# Editing a minibinder against a RimI-like enzyme

The target is the ribosomal protein S18 acetylase RimI-like enzyme from Chitinophagaceae.

Target sequence: MQPYPLVIRTAGVDDILLLCSIARQTFLDAFDKLNDPEDNHSFINEHFTTDKIRESLLTPGVIYLLAFVKQQPVGYAKLSNHEIPSAFKKATPIKMEKLYFLKSFTGKGLGEKLFRYCTQWASLHGYSHIWLFVWDRNLPALRFYDRLGFTPFGQDVQIVGSDVQIAIMMQKKI

Starting binder sequence: MKKPPEELKSMKVEKFNEEDIQVTLTSKSNKEVTVIMTREQMKDKLNDPNFAALFGNFKGDITEPLKEKVKEVLKQ

All structures and effects on binding here are computed rather than measured, with each verdict drawn from a prediction model's rating of the interface.

Mutant 1. Phe16Gln with Leu54Ala scores far below the starting design, our first template. Binder Phe16, on the first strand, lies against target Lys113 and Arg116. Glutamine still touches Arg116, but trades a backbone hydrogen bond to that residue for a bond to the Lys113 backbone. In the binder's second helix, alanine loses leucine's light contact with target Val7. Reduced nonpolar surface at either site could be responsible.

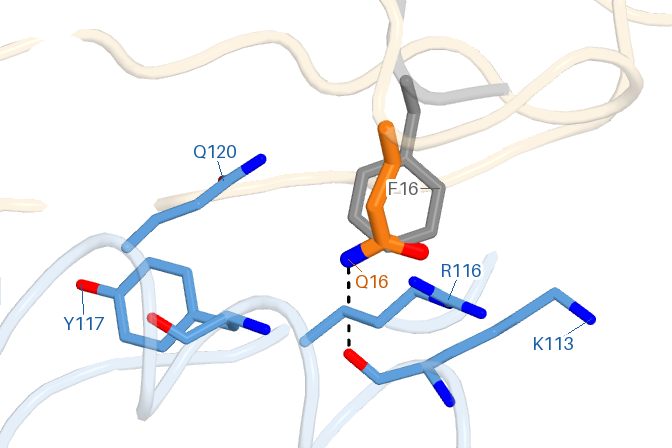
Phe16Gln is shown with target Lys113, Arg116, Tyr117 and Gln120, with the old side chain gray, the new one orange and target residues blue. In every panel, a dashed line is a polar contact in that particular model; the text goes by what most predictions agree on, which may be fewer bonds.

Mutant 2. Ala53Asp with Leu54Met is predicted to be beneficial, and both edits enter the template. Binder position 53 has no lasting target contact before or after. The longer, flexible Met54 grazes target Pro5 as well as Val7, which may improve coverage of this nonpolar patch, though such faint contacts explain little.

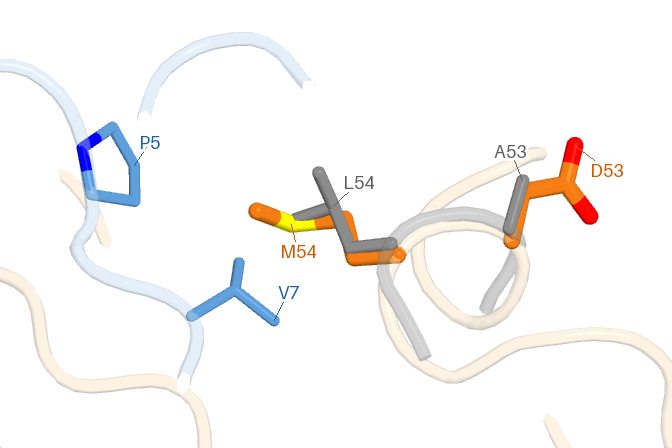
Leu54Met and Ala53Asp are shown with target Pro5 and Val7.

Mutant 3. Phe16Gln with Ile36Val scores below the template. Valine preserves the backbone hydrogen bond between the binder's third strand and target Leu6, and adds contact with target Lys113. Glutamine reaches target Lys113 and Arg116 but lacks the ring's packing against Gln120. A flat ring may cover the hydrocarbon stems of these side chains better than an amide can.

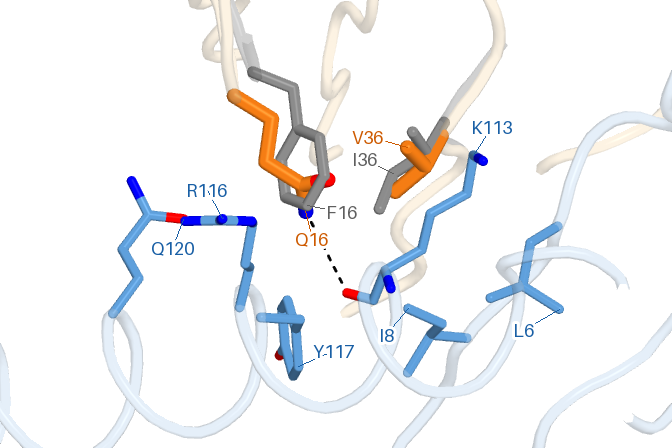
Phe16Gln and Ile36Val are shown with target Leu6, Lys113, Arg116 and Gln120.

Mutant 4. Pairing Phe16Tyr with Glu32Asp is predicted to be strongly deleterious. Tyrosine retains the contacts with target Lys113 and Arg116 but loses Gln120, perhaps because its hydroxyl shifts the ring. On the binder's third strand, aspartate skims target Ile8, Arg9, Thr10 and Tyr117, just as glutamate does. These modest differences do not explain so large a drop.

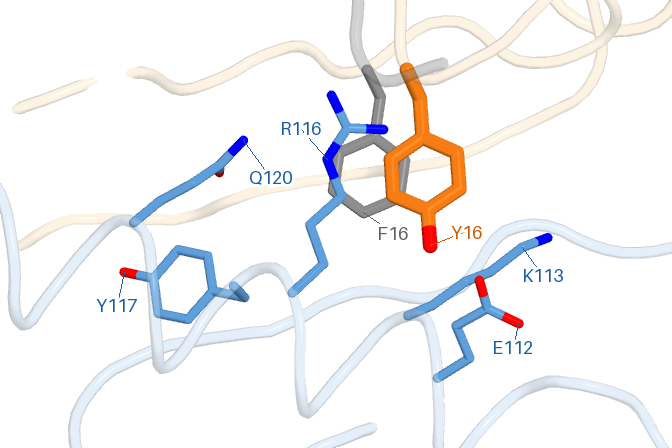
Phe16Tyr is shown with target Lys113, Arg116, Tyr117 and Gln120.

Mutant 5. Phe16Leu, Glu32Asp and Gln41Glu together score below the template. Leucine makes no stable target contact, suggesting that hydrophobicity alone is insufficient there, while Asp32 keeps the same faint contacts. In the binder's first helix, Glu41 gives up a hydrogen bond to the target Pro3 backbone and rests against Tyr4. Binder Asp20 also engages Tyr4, losing its salt bridge with target Lys113.

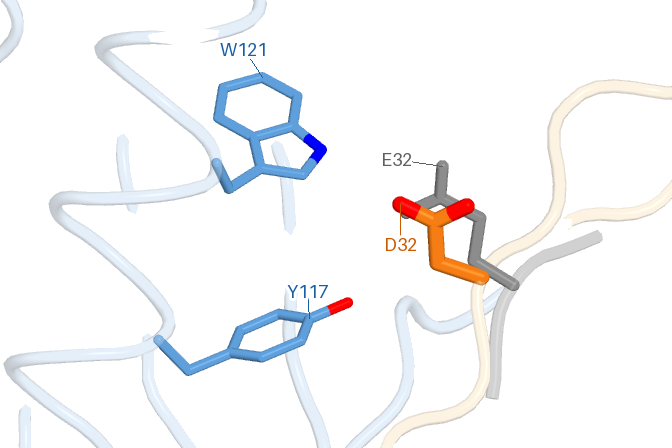
Glu32Asp is shown with target Tyr117 and Trp121.

Mutant 6. With Lys3Ala, Thr34Leu and Val35Ala, the binder scores far below the template. Its loop residue 3 loses a salt bridge with target Asp14. On its third strand, Leu34 keeps the backbone bond to target Ile8 and packs against Ile8 and Tyr117, but Ala35 only brushes target Leu6 and Val7. Losing valine's fit against Val7 is a plausible cost, although it is not tested alone.

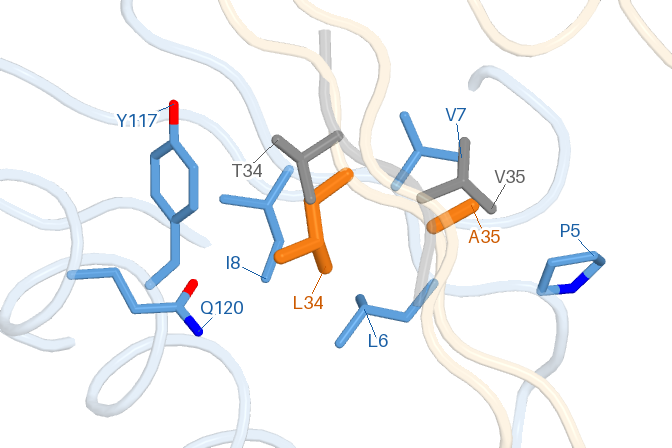
Thr34Leu and Val35Ala are shown with target Leu6, Val7, Ile8 and Tyr117.

Mutant 7. The combination of Val35Ala, Ile36Gln and Met37Arg is predicted to be strongly deleterious. In the template, these consecutive strand residues meet target Val7, Leu6 and Pro5, respectively. The mutant cannot be placed reliably on the target, so its contacts are unknown. Small, polar and charged replacements probably match this nonpolar stretch poorly.

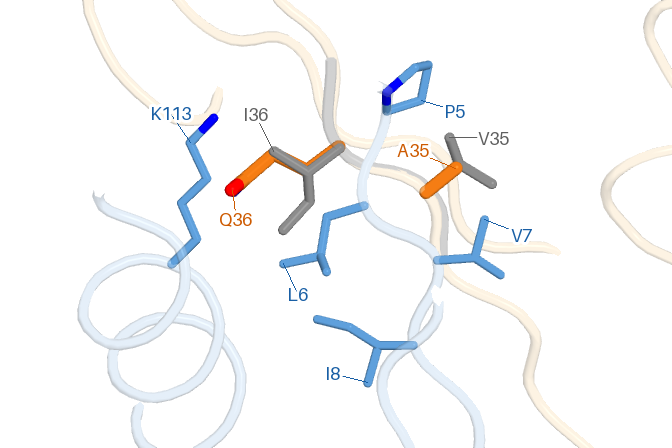
Ile36Gln and Val35Ala are overlaid on the template's pose, with target Pro5, Leu6, Val7 and Ile8.

Mutant 8. Val33Ile, Thr34Val and Lys69Ile together score below the template. Binder Ile33 remains at the fringe of the interface, Val34 retains threonine's contacts with target Ile8 and Tyr117, and position 69, in the third helix, has no persistent target contact either way. Binder Phe16 loses its backbone hydrogen bond to target Arg116, but the contacts offer no clear cause.

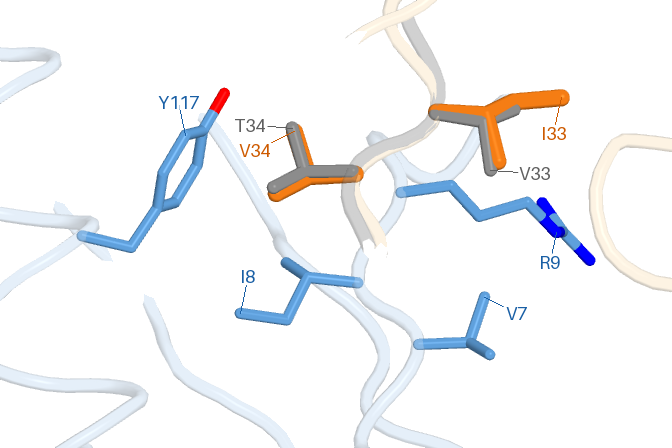
Thr34Val and Val33Ile are shown with target Val7, Ile8, Arg9 and Tyr117.

Mutant 9. Glu40Met with Gln41Tyr scores above the template, and both edits are carried forward. In the binder's first helix, methionine settles against target Gln2, which glutamate only grazes. Tyrosine exchanges the hydrogen bond to the target Pro3 backbone for packing against Gln2 and Pro5. Binder Thr38 gains a hydrogen bond to Gln2, while Phe16 loses its backbone bond to target Arg116. Aromatic rings often stack well on proline, which may contribute here.

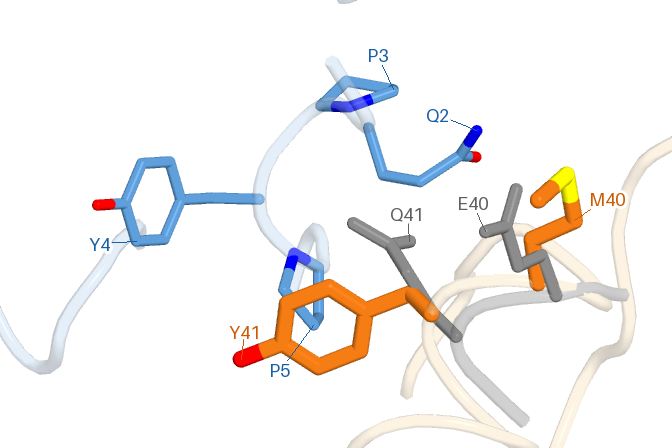
Gln41Tyr and Glu40Met are shown with target Gln2, Pro3, Tyr4 and Pro5.

Mutant 10. Ile36Gly with Tyr41Lys is predicted to be strongly deleterious. No trustworthy arrangement of the complex emerges. Glycine may loosen the strand that pairs with target Leu6, while lysine removes the ring that covers target Gln2 and Pro5.

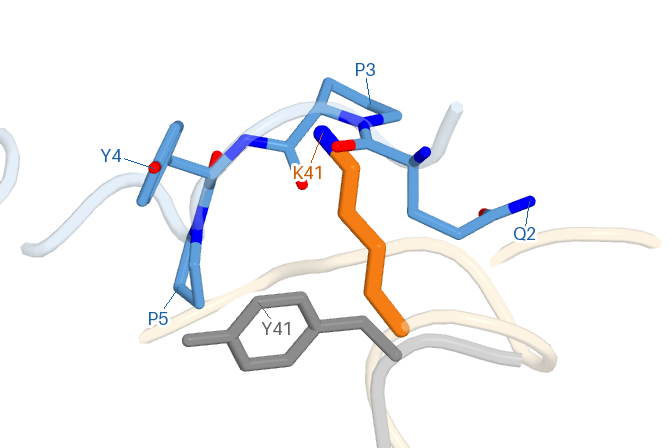
Tyr41Lys is overlaid on the template's pose, with target Gln2, Pro3, Tyr4 and Pro5.

Mutant 11. Combining Lys3Leu and Met54Ser gives a binder that scores below the template. Neither new residue holds a target contact, so the salt bridge to target Asp14 and the packing against target Pro5 both disappear. Serine is probably too short and polar to stand in for methionine.

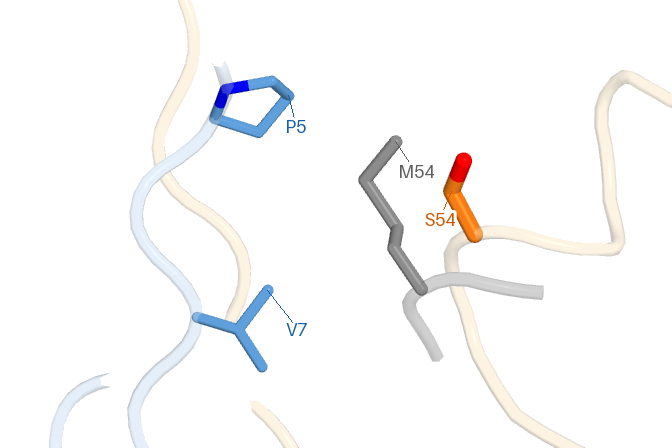
Met54Ser is shown with target Pro5 and Val7.

Mutant 12. Glu32Asp with Ile36Glu scores far below the template. The binder's placement becomes uncertain, leaving no new contacts to interpret. Both edits fall on the strand that pairs with target Leu6 and Ile8. Aspartate is a poor strand former, and glutamate puts a charge where a branched nonpolar residue sits, so either could disturb that pairing.

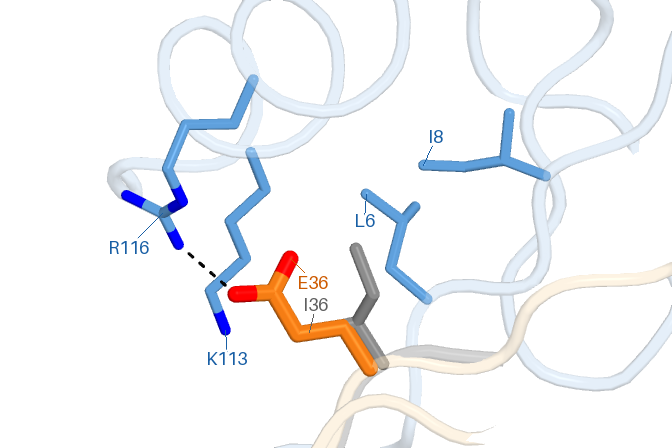
Ile36Glu is shown with target Leu6, Ile8, Lys113 and Arg116.

Mutant 13. Together, Lys3Asn, Glu14Lys and Met54Ile are predicted to be beneficial, and all three join the template. Binder Ile54 packs against both target Pro5 and Val7, where methionine engages only Pro5. Lys14, on the binder's first strand, makes a hydrogen bond to target Gln120 that glutamate lacks. Either gain may matter. Asparagine forfeits the salt bridge with target Asp14, so that interaction appears dispensable here.

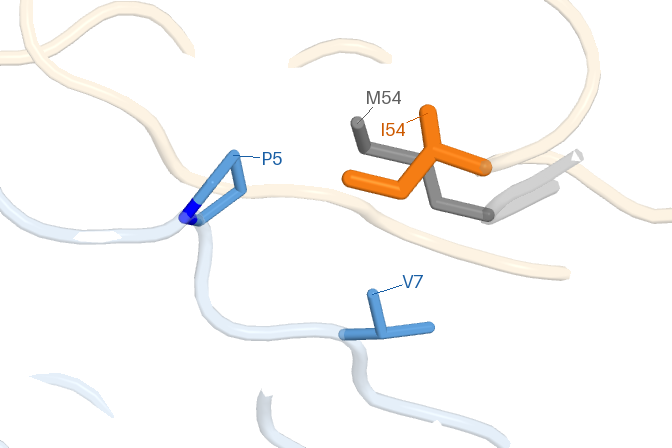
Met54Ile is shown with target Pro5 and Val7.

Mutant 14. Phe16Tyr with Val35Trp is predicted to be deleterious. Tyrosine stays against target Arg116, but replaces packing against Lys113 with hydrogen bonds to the backbones of target Lys113 and Tyr117. Tryptophan still meets target Val7, yet binder Ile54 loses both Pro5 and Val7, suggesting that the bulky ring crowds it out.

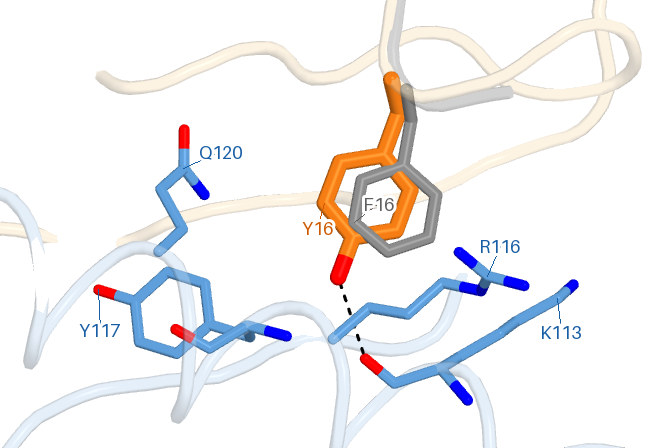
Phe16Tyr is shown with target Lys113, Arg116, Tyr117 and Gln120.

Mutant 15. Carrying Phe16Tyr and Tyr41Asn, the binder scores far below the template. Its position on the target is too uncertain to assign contacts. The small, polar asparagine probably cannot replace a ring against target Gln2 and Pro5, and the added hydroxyl at binder position 16 may also cost something.

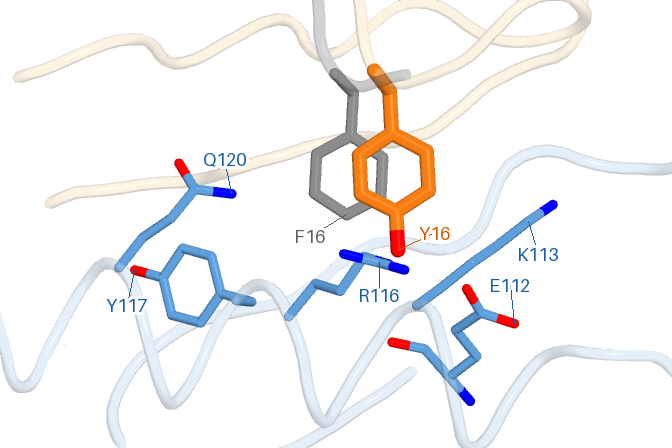
Phe16Tyr is shown with target Glu112, Lys113, Arg116, Tyr117 and Gln120.

Mutant 16. Asp20Glu with Val35Ile is predicted to be strongly deleterious. On the binder's second strand, glutamate keeps the salt bridge with target Lys113 and adds packing against it, while isoleucine meets target Val7 as valine does. Each edit adds just one carbon, and the contacts leave the large drop unexplained.

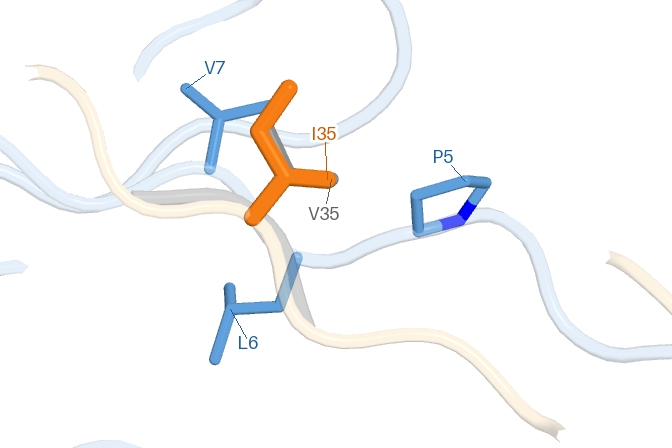
Val35Ile is shown with target Pro5, Leu6 and Val7.

The best design overall is mutant 13, which scores far above the start and has a confidently predicted interface. Relative to the start, it carries Lys3Asn, Glu14Lys, Glu40Met, Gln41Tyr, Ala53Asp and Leu54Ile.

Final binder sequence: MKNPPEELKSMKVKKFNEEDIQVTLTSKSNKEVTVIMTRMYMKDKLNDPNFADIFGNFKGDITEPLKEKVKEVLKQ

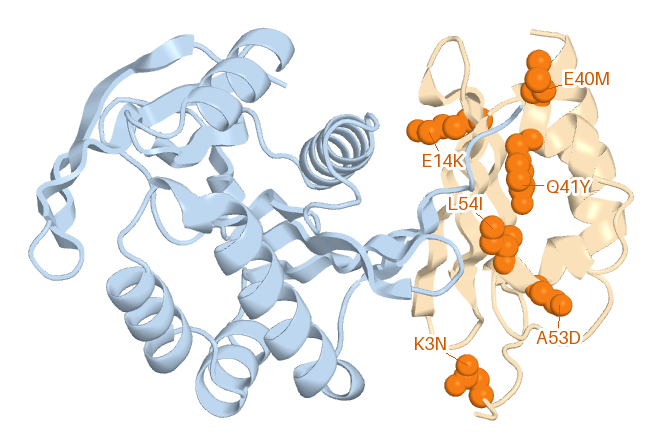
The whole final complex is shown with the target pale blue, the binder pale orange and side chains that differ from the start as orange spheres.

The predictions favor a binder whose third strand pairs with the target's backbone, Thr34 with target Ile8 and Ile36 with target Leu6. Around that pairing, they favor nonpolar cover for target Pro5 and Val7: a compact valine at binder position 35, methionine at 37, an aromatic ring at 41 and a hydrophobic residue such as isoleucine at 54. Against the target helix, they favor binder Phe16 on Lys113 and Arg116, the short acidic Asp20 beside Lys113, and hydrogen bonds from binder Lys14 and Gln22 to Gln120.

The predictions disfavor mutants that replace binder Phe16, even with tyrosine, resize Val35, put glycine or a polar residue at 36, or remove the ring at 41. Those with aspartate at 32, a nonpolar residue at 34 or a small one at 54 also score lower. Because every mutant combines edits, these preferences at single positions remain inferences.